The starting design is a 94-residue minibinder that lays its second and third helices against the target, a nucleotidyl transferase of the AbiEii/AbiGii toxin family from the TACK group.

Target sequence: MLGREDVLRLARARGLRAWQEEKRYVQALLFYSLRRLPLVAKGGTYLWLFHGLNRFSEDLDFTQVGEIEPGDLEEVRLSLELFGVRSTLKVLEDDRFTLTFRVDARGPLATSDKDLCRVRVDISRREPLRLPPIQVVLDEPFYGIPIIFLKGMDLREVLAEKIRAALVRGEARDVYDAWFLIRKGVELDASILSEKLAFYGLEWSPSLCGRLTGIGGNWAKVLKPIVFGSVPEFSSVLETVFEALGCT

Starting design: MPRPRRKTRAELAAALDDVRLLERGIAAYRRSPDAKKRSNGRFFQRFLDQARSLPASSELRARVILMVAEDIKDLIAYLGGDDDRAFQVLQQSP

A model of the two together, with the target as the first chain:
Amino acid sequence: MLGREDVLRLARARGLRAWQEEKRYVQALLFYSLRRLPLVAKGGTYLWLFHGLNRFSEDLDFTQVGEIEPGDLEEVRLSLELFGVRSTLKVLEDDRFTLTFRVDARGPLATSDKDLCRVRVDISRREPLRLPPIQVVLDEPFYGIPIIFLKGMDLREVLAEKIRAALVRGEARDVYDAWFLIRKGVELDASILSEKLAFYGLEWSPSLCGRLTGIGGNWAKVLKPIVFGSVPEFSSVLETVFEALGCT
Amino acid sequence: MPRPRRKTRAELAAALDDVRLLERGIAAYRRSPDAKKRSNGRFFQRFLDQARSLPASSELRARVILMVAEDIKDLIAYLGGDDDRAFQVLQQSP
Repeated sequence: MLGREDVLRLARARGLRAWQEEKRYVQALLFYSLRRLPLVAKGGTYLWLFHGLNRFSEDLDFTQVGEIEPGDLEEVRLSLELFGVRSTLKVLEDDRFTLTFRVDARGPLATSDKDLCRVRVDISRREPLRLPPIQVVLDEPFYGIPIIFLKGMDLREVLAEKIRAALVRGEARDVYDAWFLIRKGVELDASILSEKLAFYGLEWSPSLCGRLTGIGGNWAKVLKPIVFGSVPEFSSVLETVFEALGCT
Repeated sequence: MPRPRRKTRAELAAALDDVRLLERGIAAYRRSPDAKKRSNGRFFQRFLDQARSLPASSELRARVILMVAEDIKDLIAYLGGDDDRAFQVLQQSP
């Protein structure tokens, strides 16, 4: 297990708070422990750890692409123990649409069972993967772990899901992540976006872009605590996203 | 990737044979001029040492050995072809 002083040193070097670095370490261990399951990683933590997203993210998100058996979660717990991380897993939801569990890990900063590092894992069973998964790599030698090879969602599909989430939920993080992907050079695939929207009963139209304008009201308040460095101006972000959507 | 299933006796025996091959390749990695090979070689040796502390008939021991073998296959594909004989066998395994 990574030591307390190592977490503090790495946190300073990365510009994180100590508890954020501890959570990042546990997230990396969970990606390693989940790598062989029929899951495809997606969401903010996937973008942060594997693709350079410049914000803090807490939850692990996956699309399920094959069967998961009851014993698979116990094998995740046993995998954490190989690294010296004691943990418990609590299933929060298990139905035909989702499998959600929380990992309560005794991480490097824990002084008691009251100071656990908690990571939520959300596994979607709702819809099929549209594009072939890509292999992604995390190399964190200072965590004392092997190089992690993981099945990740193609960034074009992640972008479509972030646009859908922004249109449906109206959260600043989803618009920020879409903007990040567009600036990274990820192309918005109109066919994939249309399929993702149709799953939620939406038909793509430029009139939907109006749903994004209200997100500016909470932009800085939501993003300042989690973005590393300066938060981009909402108007600039929106202009970029609108151009990609064809709404200008 | 297929989901791992419970191991048969034959698979556990094959995993034991893989330990000797894996350790030879891991030792070469630990001496490599490539820093990534050296660091991953140390991590894999640690996992094999943990597995050796378990009874030879242990299902957990076999799972850790197979986990290391599968991780090494991915690492070889990523870093490219500086292979000794033990690792070449792993590249050809199902």

The binder's helix 2 runs along the target's loop from G144 to I147 and reaches L82 and F83 on a target helix. Helix 3 also meets L82, along with the target's Y32, R35, R36 and two strand residues, V137 and F149. The binder's N-terminal loop adds further contacts.

All structures and outcomes here come from computer prediction, with nothing measured at the bench. Each mutant is compared with the parent sequence, meaning the best design so far.

What happens with F to V at position 47? In the binder's helix 2, this phenylalanine packs against the target's F83 and P146.

Result: The mutant ranks lower. Valine keeps F83 but loses P146, and new contacts elsewhere, including the binder's L75 and L79 with the target's I147, do not compensate. A large side chain is probably needed to span both partners.

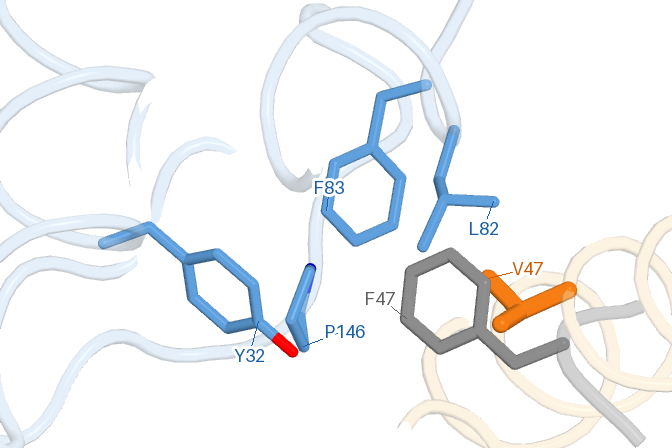
F to V at position 47 near the target's F83 and P146, with the old side chain gray, the new one orange and target residues blue. Throughout, dashed lines are the polar contacts of just the one model drawn; a bond that most other predictions lack is treated as absent in the text.

How about N to V at position 40? This helix 2 asparagine lies against the target's I147 and hydrogen bonds to its backbone.

Result: It comes out far behind in the prediction, with no reliable placement on the target. Valine is similar in size but has no polar group, so the missing hydrogen bond is a likely cause.

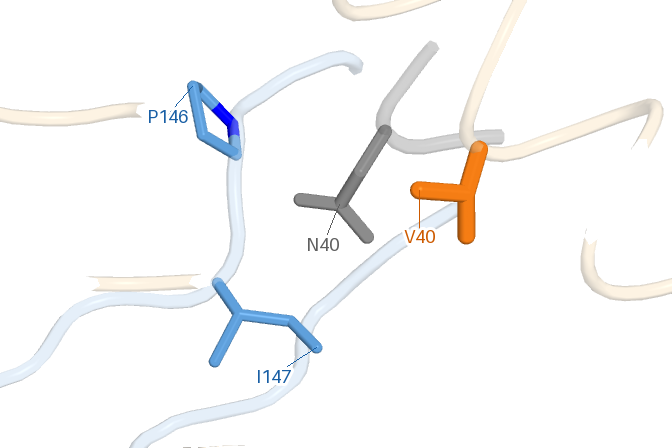
N to V at position 40, overlaid on the parent's pose, beside the target's P146 and I147.

What does D to N at position 71 do? From helix 3, the aspartate forms salt bridges with the target's R35 and R36, and both packs and hydrogen bonds with its Y32.

Result: This mutant ranks far lower. Asparagine holds on to Y32 and adds the target's P146, but both salt bridges vanish, as do some binder contacts with L82. Since the shape hardly changes, the negative charge seems to be what matters.

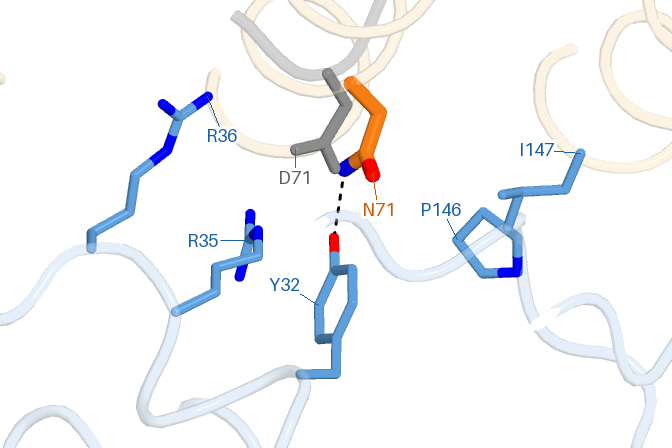
D to N at position 71, with the target's Y32, R35, R36 and P146.

And D to P at position 71, replacing the same partner of the target's Y32, R35 and R36?

Result: The prediction puts it far behind and finds no dependable pose. Proline also lacks the charge and, having no backbone NH, may disturb the helix as well.

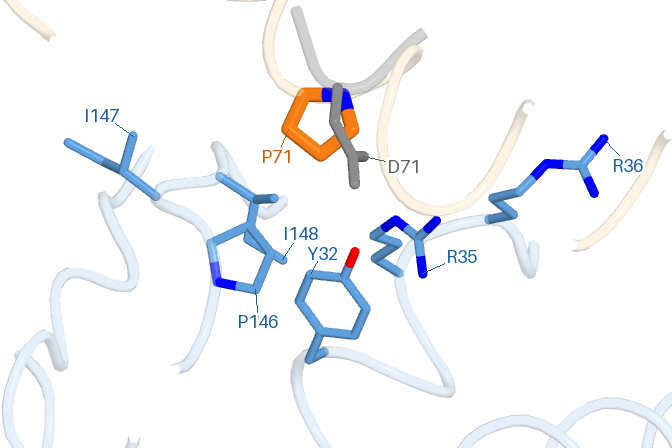
D to P at position 71, near the target's Y32, R35 and R36.

What comes of F to R at position 43? This helix 2 ring rests on the target's G144, I145 and P146.

Result: The mutant ranks much lower, and its position on the target is uncertain. That stretch of loop is nonpolar and presumably suits a flat ring better than a flexible, charged chain.

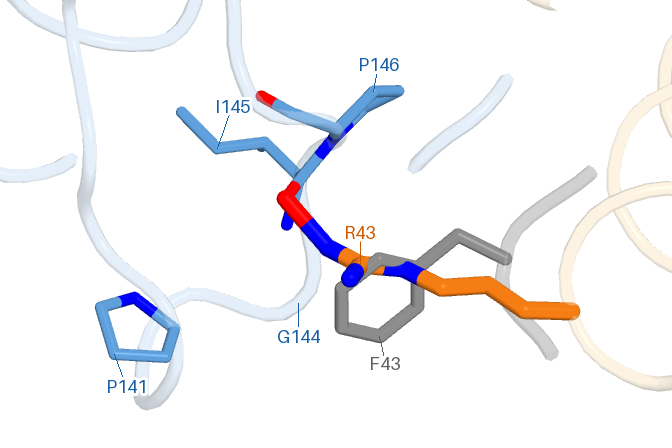
F to R at position 43, by the target's G144, I145 and P146.

What about R to K at position 3? In the binder's N-terminal loop, the arginine touches the target's P38 and E69 and forms salt bridges with E69 and D72.

Result: Lysine comes out ahead in the prediction, and this mutant becomes the parent sequence. Yet it gives up those contacts and only grazes the target's E67. The contacts do not explain the gain, though they suggest these salt bridges are dispensable.

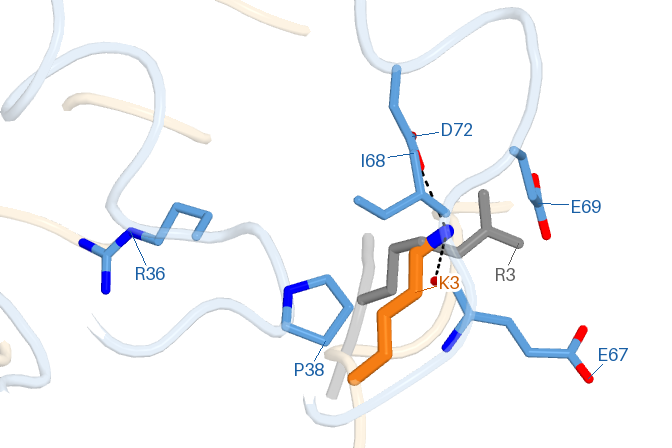
R to K at position 3, with the target's P38, E67, E69 and D72.

With K3 in the binder, how does F to R at position 43 fare? It again removes the ring lying on the target's G144 to P146.

Result: It ranks far lower, once more without a trustworthy pose. The change at position 3 apparently does nothing to offset the lost packing.

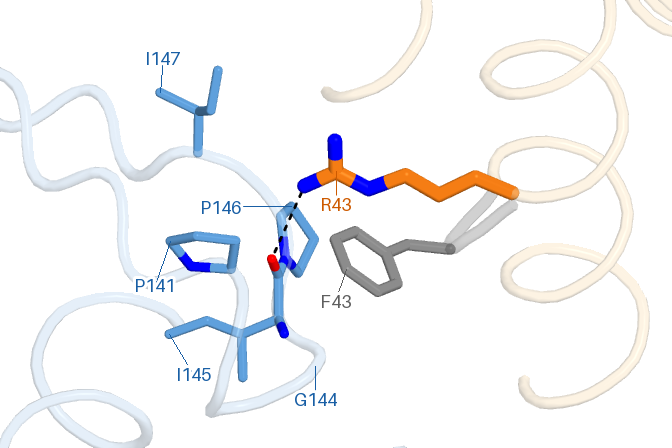
F to R at position 43, alongside the target's loop from G144 to I147.

What follows from N to Y at position 40, where the asparagine hydrogen bonds to the backbone of the target's I147?

Result: Tyrosine comes out well behind in the prediction. It packs against I147 without making the hydrogen bond, although the binder's R46 gains one to the backbone of the target's G144. Taken with valine, this suggests that packing cannot replace a short, well-placed amide.

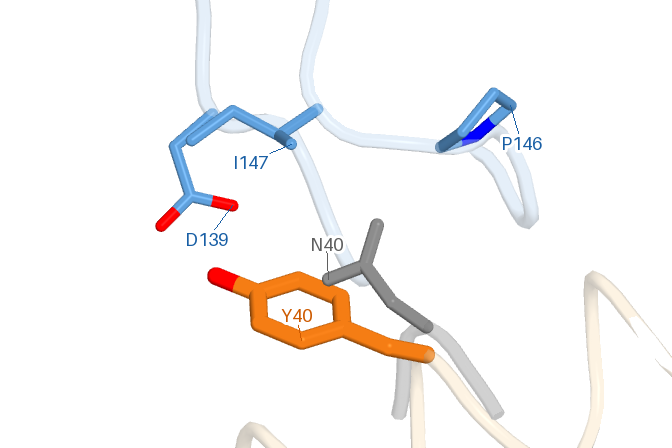
N to Y at position 40, near the target's D139, P146 and I147.

How does F to T at position 47 compare? The phenylalanine here bridges the target's F83 and P146.

Result: The mutant ranks far lower. Threonine makes no consistent contact and the binder shifts, bringing its F43 against the target's F83. Like valine, threonine is probably too short, and its hydroxyl may suit this nonpolar patch even less.

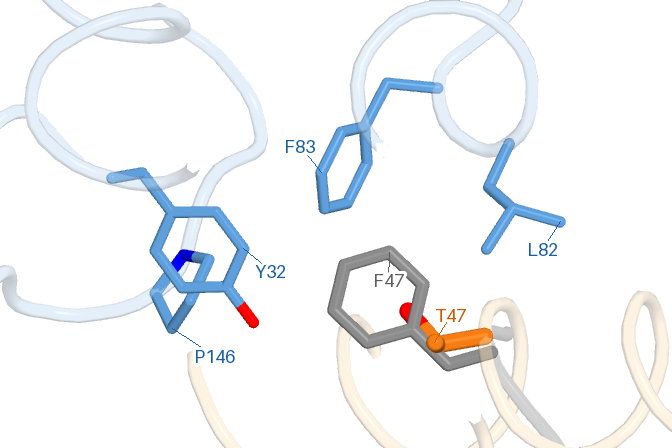
F to T at position 47, among the target's Y32, L82, F83 and P146.

What would L to R at position 60 change? This helix 3 leucine only brushes the target's L78.

Result: Arginine ranks higher and joins K3 in the parent sequence. It packs against L78, and the binder's L75 regains the contact with the target's F149 seen in the starting design. Arginine's longer chain plausibly closes a gap while leaving its charged tip in solvent.

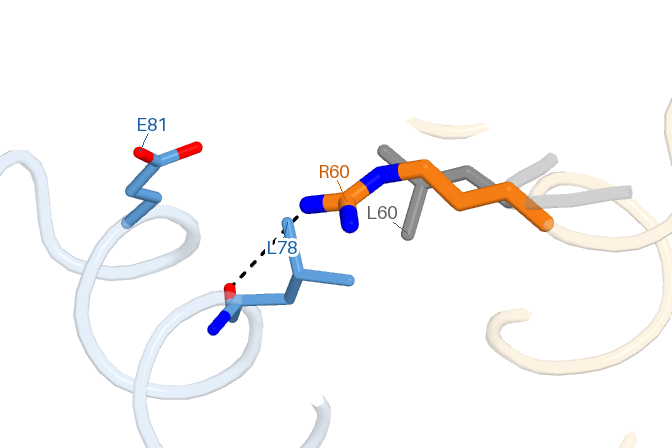
L to R at position 60, beside the target's L78 and E81.

How about M to N at position 67, a helix 3 methionine resting on the target's L82?

Result: This one comes out behind in the prediction. Asparagine leaves L82 and barely reaches the target's R35 and R36. The binder's R60 gains a salt bridge to the target's E75, but its F44, Q50 and D71 each lose a contact. A long, nonpolar chain likely fits L82 better.

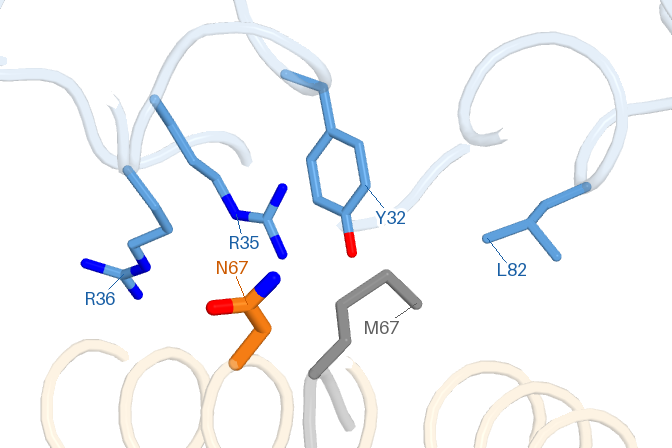
M to N at position 67, with the target's Y32, R35, R36 and L82.

What happens with D to G at position 71, which removes the side chain engaging the target's Y32, R35 and R36?

Result: It ranks much lower. Glycine has no lasting contact, the pose moves, and the binder's R60 slips off the target's L78. All three replacements at this position lack the negative charge, which points to the salt bridges as an anchor.

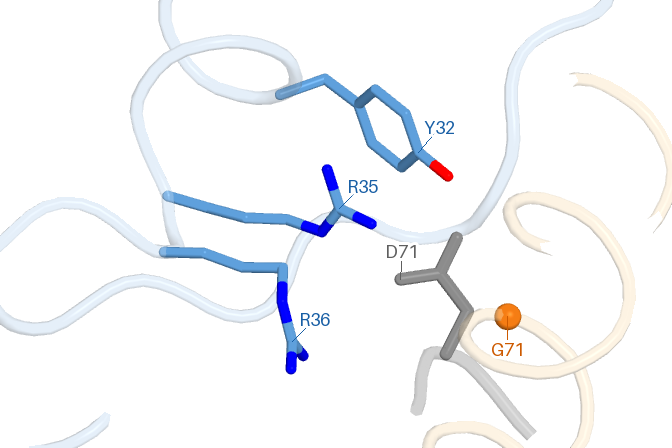
D to G at position 71, facing the target's Y32, R35 and R36.

With both K3 and R60 in the binder, what does F to R at position 43 do in place of the ring on the target's G144 to P146?

Result: Again the mutant comes out far behind in the prediction. This time arginine forms a salt bridge with the target's D139, packs against P141 and I145, and hydrogen bonds to the I145 backbone. But the binder shifts, and its F47 and Q50 lose their packing on the target's L82. The new polar contacts seem a poor trade for the ring's fit.

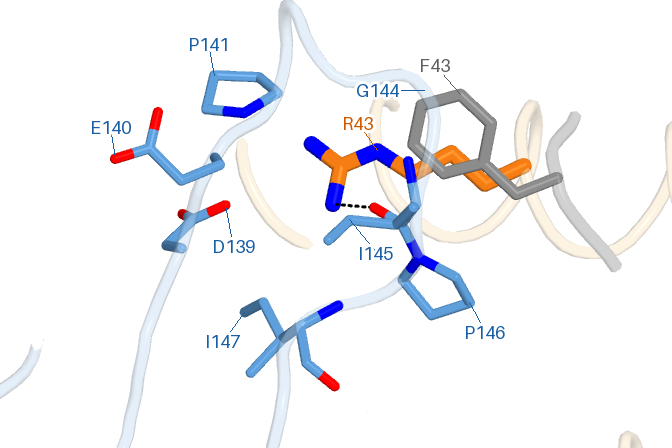
F to R at position 43, with the target's D139, P141, I145 and P146.

What about Y to F at position 78? The helix 3 tyrosine lies on the target's V137 and F149.

Result: The two rank about level, so the parent sequence keeps its tyrosine. Phenylalanine makes the same contacts, suggesting that the ring does the work and the hydroxyl adds little.

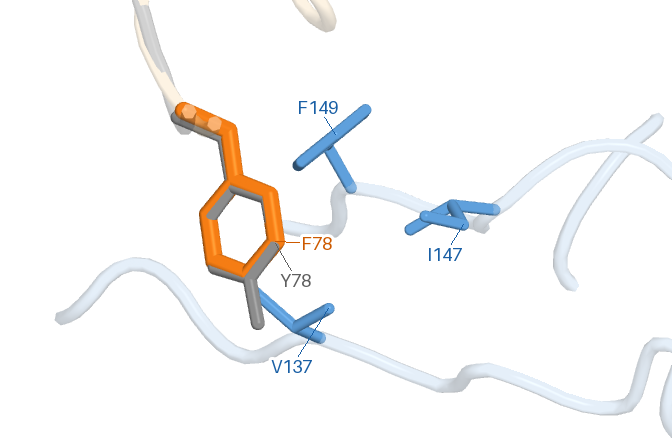
Y to F at position 78, next to the target's V137 and F149.

And L to K at position 75, where the helix 3 leucine packs against the target's F149?

Result: Lysine ranks far lower, leaving no convincing pose. Burying a charge against this nonpolar surface is probably costly.

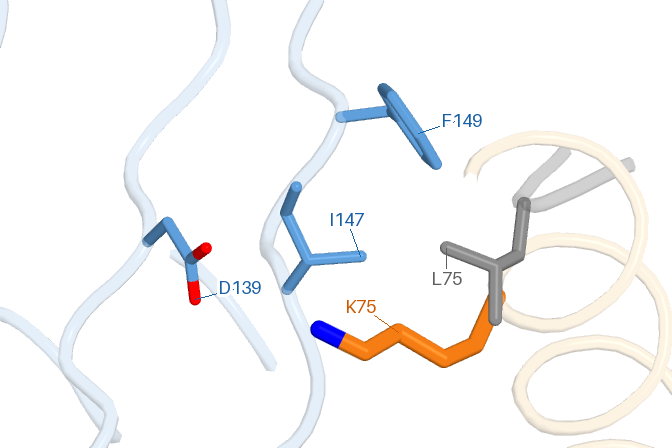
L to K at position 75, near the target's D139, I147 and F149.

The best design overall carries two mutations, R to K at position 3 and L to R at position 60. It ranks higher than the starting design, and its interface is predicted with confidence.

Final design: MPKPRRKTRAELAAALDDVRLLERGIAAYRRSPDAKKRSNGRFFQRFLDQARSLPASSERRARVILMVAEDIKDLIAYLGGDDDRAFQVLQQSP

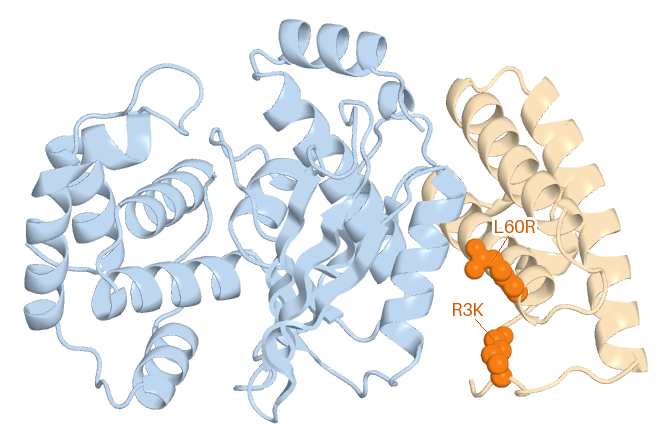
The final complex, with the target pale blue, the binder pale orange and the side chains changed from the start as orange spheres.

So what does this target want from a binder? The predictions favor two polar anchors: aspartate at binder position 71, facing the target's Y32, R35 and R36, and asparagine at 40, bonding to the backbone of the target's I147. Around them they favor nonpolar packing, with binder phenylalanines at 43 and 47 over the target's G144 to P146 and F83, methionine at 67 on L82, leucine at 75 on F149, and either tyrosine or phenylalanine at 78 on V137 and F149. Arginine is preferred to leucine at binder position 60, where it reaches the target's L78, and lysine to arginine at 3, for reasons that remain unclear. The changes to avoid, by these predictions, are removing the charge at 71 or the amide at 40, shortening the side chains at 47 or 67, and putting a positive charge at 43 or 75.